# Mutating a minibinder against an HTH marR-type domain-containing protein

An arginine projects from a helix of the target, an HTH marR-type domain-containing protein, and meets several side chains of the 83-residue starting binder. Beside it lies a largely nonpolar stretch of helix, bordered by acidic residues. Every structure and binding outcome described here is a computational prediction, with no measurement behind it.

Target sequence: MQAYAAEALRLSQVFADRHGLHSTDLAALLAVMQADRSGEPLTPGLLGRQLGLSSGATTAVVDRLERADHVRRSRDARDRRRVTLHHGAAAEQVGSAFFGPLGERMDEMLGGYDAAELAAARRFLGDATEMVRAYRESVSP

Starting binder: MSFNEIARAMAEAAKPVDSEEELYEIARKYSKKAAKRYGLDEELTEELTREALYYLKRLKETGNENGFLGGMSQLQFRIFLEN

Folding the sequences together gives this model.
């Protein structure tokens, strides 16, 4: 679990560097893309909360992504104070470059398991995640 | 079939059809194949169907097969490695 999380973080940092992005910028871009696709696009405030960033740091991230043509700000026609974040074609290309080769490696890994094994592993990881979350909340102020 | 083979078959099956209803049936059919191969529960299978439909509609609008496959790989990562 922790070894996997550490490797995933290192992967994100390497990939961000290759595309001239801070690792935080890549995380933000992927979050914006997911929310945009779901039909519930993020505001800068929601993005900052999701990433654990100050409002100033969030603005800097969004500004960098907008300059790189990965993200655009859009005002809601009905509520001009509401700004939502959307992704463009450049962001789609970054996402494809990241996930495409990773997808082939995931196929290779998953091919070593049958359906019952994968269902059990997923249940175990879900149960472990919930146990840790509940304990963290129980010891938090 | 592997997940990426399923995604490629889905894109191929979508080529001759144009209606959202037909695209939904294609997304549903291939998501059920993935569910059977990879042991996905009903909730994950429905999530996969909805997201695959989104990417199929984008594929029909743009013709961008690499974008479709990249999107399906992002969905693969979320289902198996982020959840």

The arginine is target R37; the binder also has an R37 of its own. The binder's fourth helix lies along target F99, L102, M106 and L110, and its N-terminus meets target D107. Each trial applies one or two mutations to the current lead, initially the starting binder.

## The fourth helix and its neighbors

Trial 1 introduces F77E, and versus the starting binder, it is predicted to bind worse. Binder F77, in the fourth helix, rests against target F99, L102 and M106. Glutamate only grazes those residues and target Y4. The likely cost is twofold: hydrophobic contact is lost, and a charge sits on a surface that offers it no partner. F77 stays.

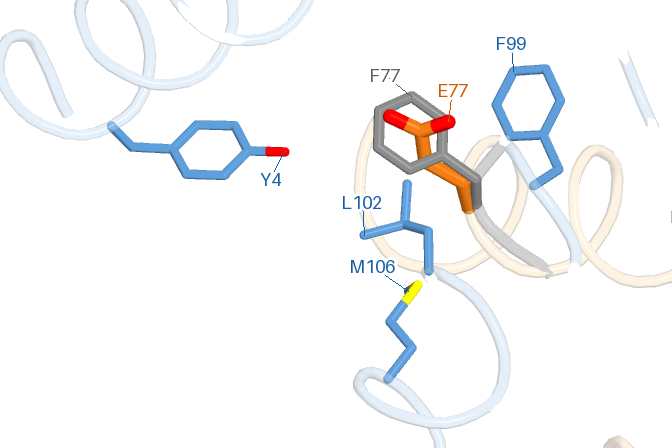
F77E beside target Y4, F99, L102 and M106, with the old side chain in gray, the new one in orange and target residues in blue. Throughout, dashed lines are the polar contacts of just the one model drawn; the description keeps to bonds found in a majority of the models.

Trial 2 tests the next position with R78E, which rates as a gain for predicted binding. Binder R78 hydrogen-bonds to target Q34 but holds its positive charge close to target R37. E78 forms a salt bridge with that arginine instead, and binder E51 also comes to lie against it. Turning repulsion into attraction plausibly explains the improvement. This variant becomes the current lead.

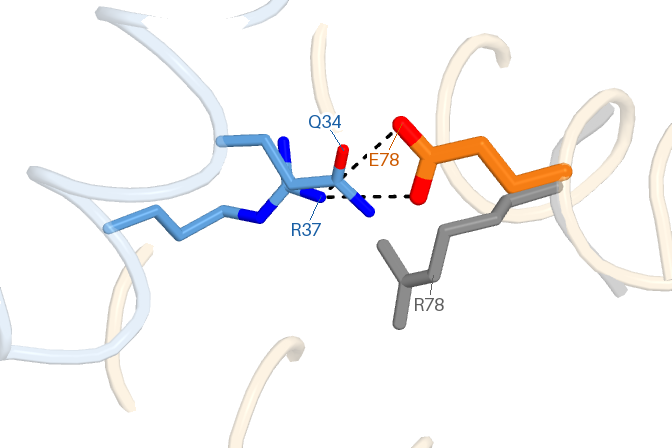
R78E with target Q34 and R37.

Trial 3 combines Y55L and L81F; predicted target binding is enhanced. In the third helix, L55 keeps the tyrosine's contact with target R37 but gives up its hydrogen bond. At the end of the fourth helix, F81 loses a backbone hydrogen bond to target Y4, still touches Y4 and M106, and extends to M109. Binder N64 also gains a hydrogen bond to target E92. Wider coverage of the methionines may help, although neither mutation is tested alone. Both enter the current lead.

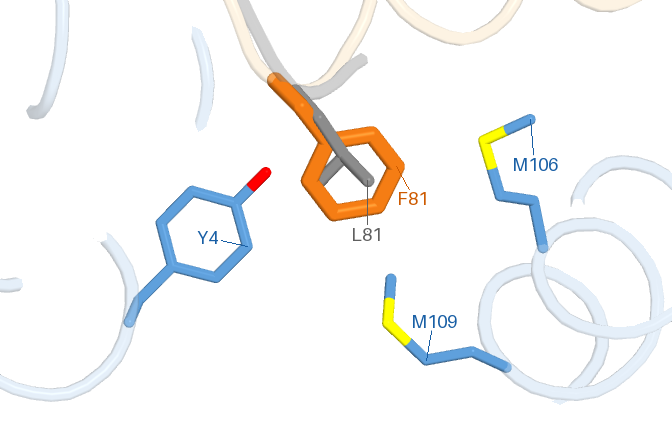
L81F with target Y4, M106 and M109.

In trial 4, the F3E and Q76M mutations severely compromise predicted affinity. No reliable complex emerges, so only the former contacts are informative. Binder F3, in the first helix, hydrogen-bonds to target D107 through its backbone, while Q76 bonds to D107 and touches M106. Methionine cannot replace that polar interaction, and E3 would add negative charge near the aspartate. Either could contribute, and neither is kept.

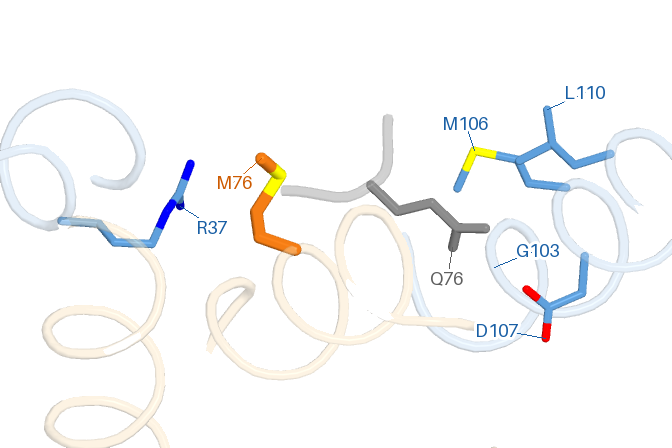
Q76M, overlaid on the current lead's pose, with target R37, G103, M106, D107 and L110.

## Around target F99 and L110

Carrying S73A in trial 5, the binder is expected to bind about as well as the current lead. Serine and alanine both sit against target F99 from the fourth helix, which suggests that the hydroxyl adds little. The lead retains S73.

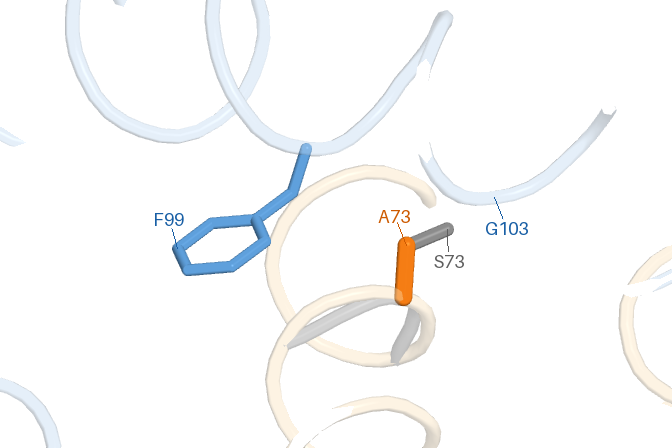
S73A with target F99 and G103.

Trial 6 pairs binder mutations R37E and S73L, and versus the current lead, the variant is predicted to bind far worse. Binder R37, in the second helix, donates hydrogen bonds to the backbone of target L110 and Y113. Glutamate cannot do so and makes only marginal contact with target A115 and L118. L73 keeps target F99 and reaches G100 and G103, where its bulk may hinder close approach of the helices. The two effects cannot be separated, and both mutations are discarded.

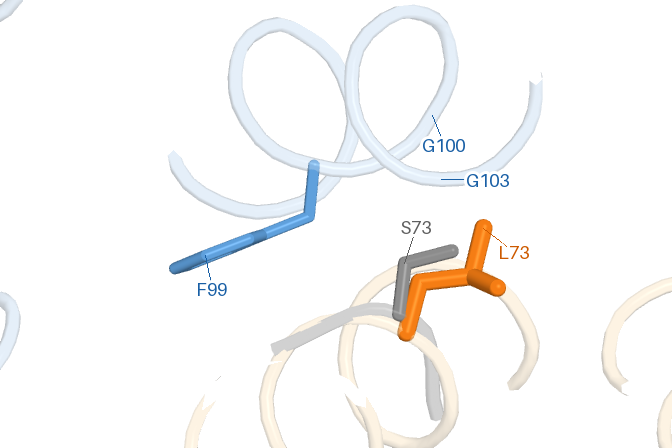
S73L with target F99, G100 and G103.

Trial 7, E51L with F80Y, counts as a setback for predicted binding. Binder E51, in the third helix, forms a salt bridge with target R37 and touches S38; leucine keeps only nonpolar contact with the arginine. In the fourth helix, Y80 retains the phenylalanine's contact with target L110 and adds R122, while binder F81 loses target M109. The missing salt bridge is a plausible cause, but the added hydroxyl may also matter. The lead is unchanged.

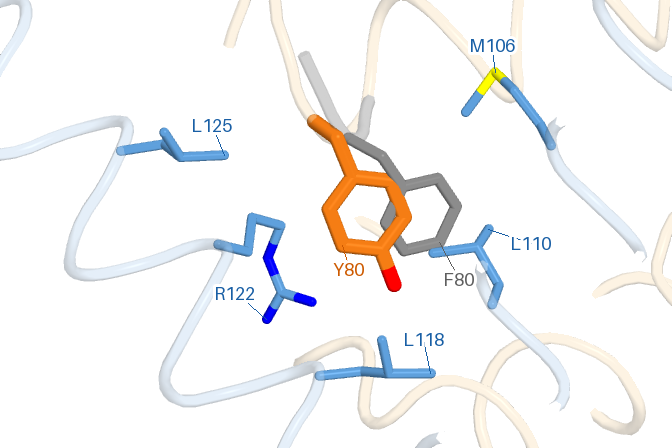
F80Y with target M106, L110, L118, R122 and L125.

Trial 8 introduces S73G and Q74Y; predicted target binding is sharply diminished. G73 scarcely reaches target F99, and glycine tends to destabilize helices. Binder Q74 touches F99 and hydrogen-bonds to the backbone of target L30. Tyrosine loses that bond and lies against target Q34, R37 and F99. Despite some gains in the binder's first and second helices, its E51, E78 and F81 lose close contact with target R37, Q34 and M109, respectively. The ring may crowd its neighbors, though the glycine could share responsibility. Neither is adopted.

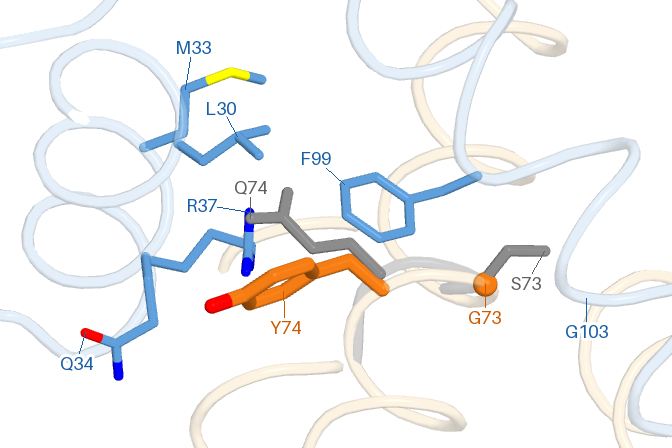
Q74Y and S73G with target L30, M33, Q34, R37, F99 and G103.

In trial 9, the T62K and S73F mutations greatly reduce predicted affinity, and the complex cannot be modelled with confidence. Binder T62, in the third helix, has no consistent target contact, whereas S73 lies directly against target F99. A phenyl ring may not fit there, in keeping with the leucine variant, but both large substitutions come with a second mutation. The lead stands.

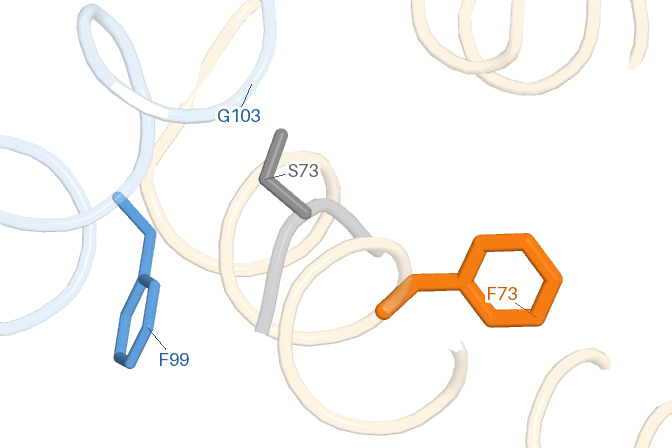
S73F, overlaid on the current lead's pose, with target F99 and G103.

## The margins of the interface

Carrying Y30W in trial 10, the binder is predicted to perform much like the current lead. Neither aromatic side chain at this second-helix position makes lasting contact with the target, so the larger ring apparently has nothing to add. Y30 remains.

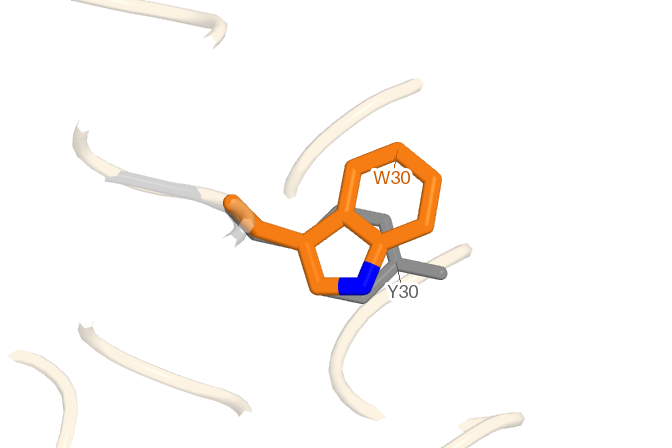
Y30W, with no target residue near enough to be drawn.

Trial 11 makes E5F and L44A, and versus the current lead, predicted binding is far weaker, with no dependable binding arrangement. Binder E5, in the first helix, only brushes target D107. L44, in the third, lies against target R122, which alanine would probably not reach. These modest contacts do not readily explain so large a loss; an effect on the binder's own fold is possible. Both mutations are dropped.

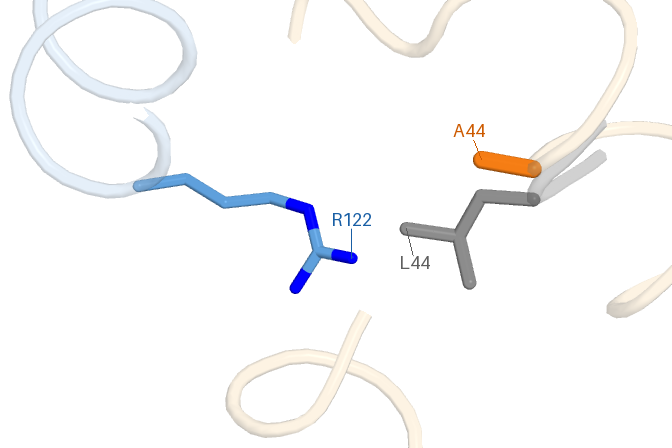
L44A, overlaid on the current lead's pose, with target R122.

Trial 12, K36E, proves essentially neutral for predicted binding. At this second-helix position, lysine and glutamate alike just skim target A115. A salt bridge from binder R8 to target E104 appears elsewhere without evident benefit. Charge reversal seems to matter little where the side chain has no charged partner on the target. The lead keeps K36.

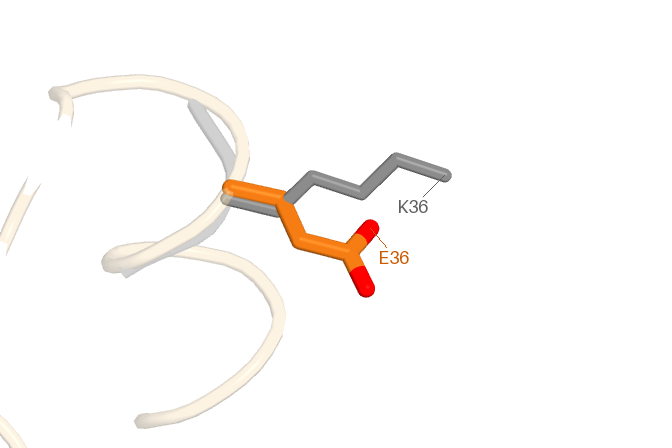
K36E, with no target residue within drawing range.

## Polar contacts from the third and fourth helices

Trial 13 combines E51I and N64L; predicted target binding is greatly diminished, and the binder's placement becomes uncertain. Isoleucine cannot form the salt bridge from binder E51 to target R37, and leucine cannot form the hydrogen bond from the loop residue N64 to target E92. Both variants that remove E51 therefore fare worse, which suggests a role for its charge without isolating it. Neither mutation is retained.

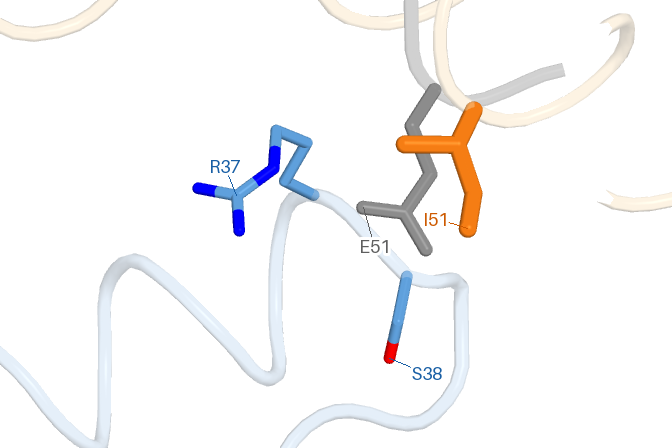
E51I, overlaid on the current lead's pose, with target R37 and S38.

In trial 14, the Q74M mutation leaves predicted affinity about the same. Methionine forgoes the glutamine's hydrogen bond to the backbone of target L30 but nestles against L30, M33, Q34 and F99. Nonpolar contact from a flexible chain of similar size apparently compensates. Loss of that bond is thus unlikely to be the whole explanation for trial 8. Q74 stays in the lead.

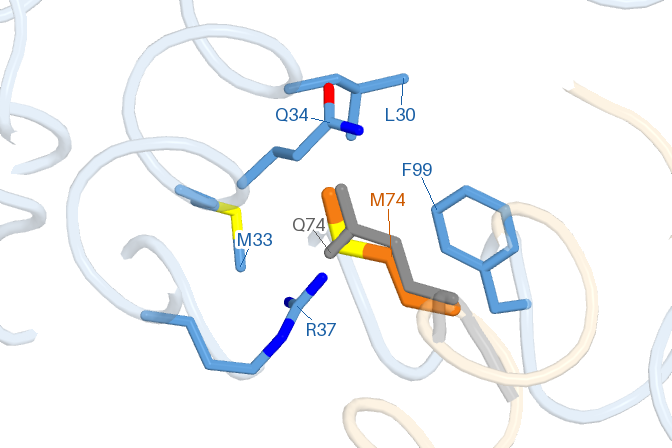
Q74M with target L30, M33, Q34, R37 and F99.

Carrying L75I and Q76K in trial 15, the binder is expected to match the current lead. I75 makes firmer contact with target R37 than leucine does. K76 keeps target M106, adds L110, hydrogen-bonds to the backbone of G103 and replaces the glutamine's bond to D107 with a salt bridge. Binder N4 and R8 gain polar contacts with target E104, but binder F3 loses its backbone bond to D107. The added contacts bring no clear net benefit, and the lead is unchanged.

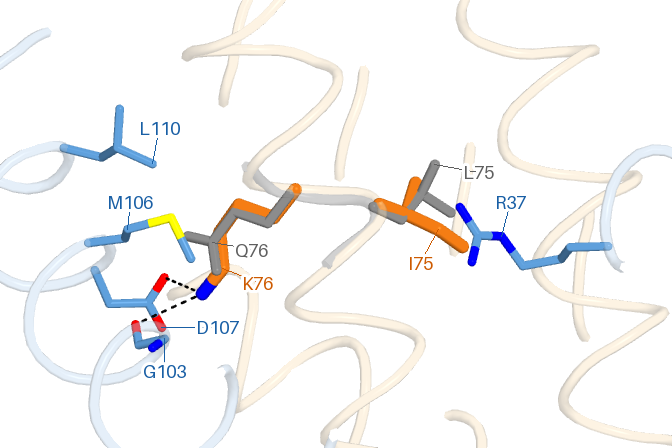
Q76K and L75I with target R37, G103, M106, D107 and L110.

Trial 16 introduces G67A and G71Q, and versus the current lead, the variant is predicted to bind better. The two glycines, early in the fourth helix, hardly reach target E92 and R37, respectively. A67 now rests against E92, while Q71 lies against target M33 and hydrogen-bonds to R37. Binder N64 loses its bond to target E92. The new side chains may both fill gaps and stiffen the helix, though their separate contributions are unknown. Both are carried forward.

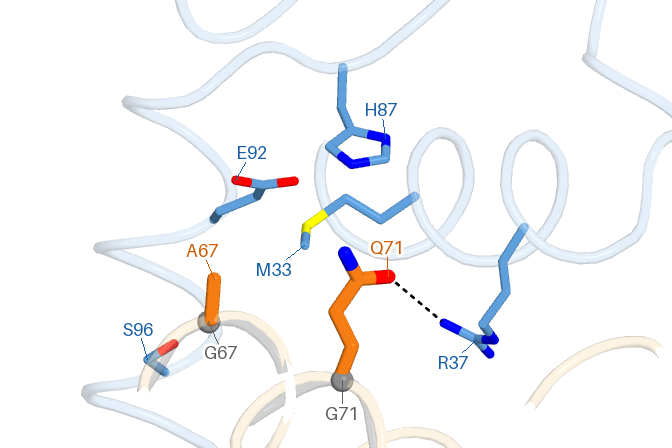
G71Q and G67A with target M33, R37, H87, E92 and S96.

## The final design and the target's preferences

The best design overall carries Y55L, G67A, G71Q, R78E and L81F. It is predicted to bind far better than the starting binder, and its interface is modelled with confidence.

Final binder: MSFNEIARAMAEAAKPVDSEEELYEIARKYSKKAAKRYGLDEELTEELTREALYLLKRLKETGNENAFLGQMSQLQFEIFFEN

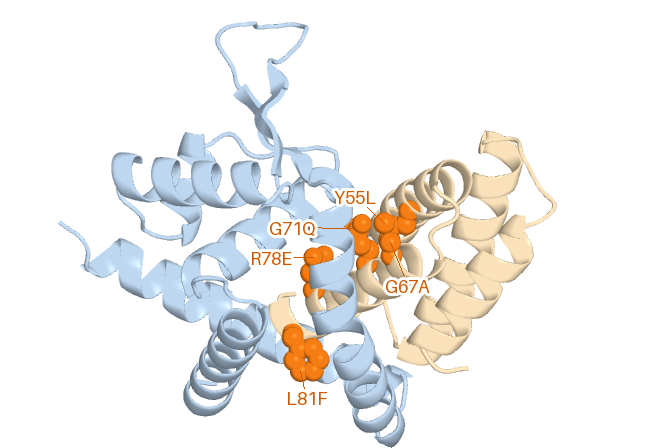
The final complex, with the target in pale blue, the binder in pale orange and side chains that differ from the start as orange spheres.

The predictions favor acidic and polar partners around target R37. Binder E78 has the most direct support; E51 and Q71 fit the same pattern but are tested only in paired mutations. Along target F99, L102, M106, M109 and L110, they favor hydrophobic side chains, most clearly binder F77, with F80 and F81 beside it. Binder position 73 accepts serine or alanine, position 74 glutamine or methionine, and position 67 does well as alanine alongside Q71.

At the edges, the favored designs keep binder N4 and a hydrogen-bond donor at position 76 facing target D107, binder R37 bonded to the target backbone, and binder L44 against target R122. The predictions argue most directly against a positive charge at binder position 78 or a negative one at 77. With less certainty, they disfavor glycine or bulky residues at 73, tyrosine at 74, and nonpolar replacements for E51.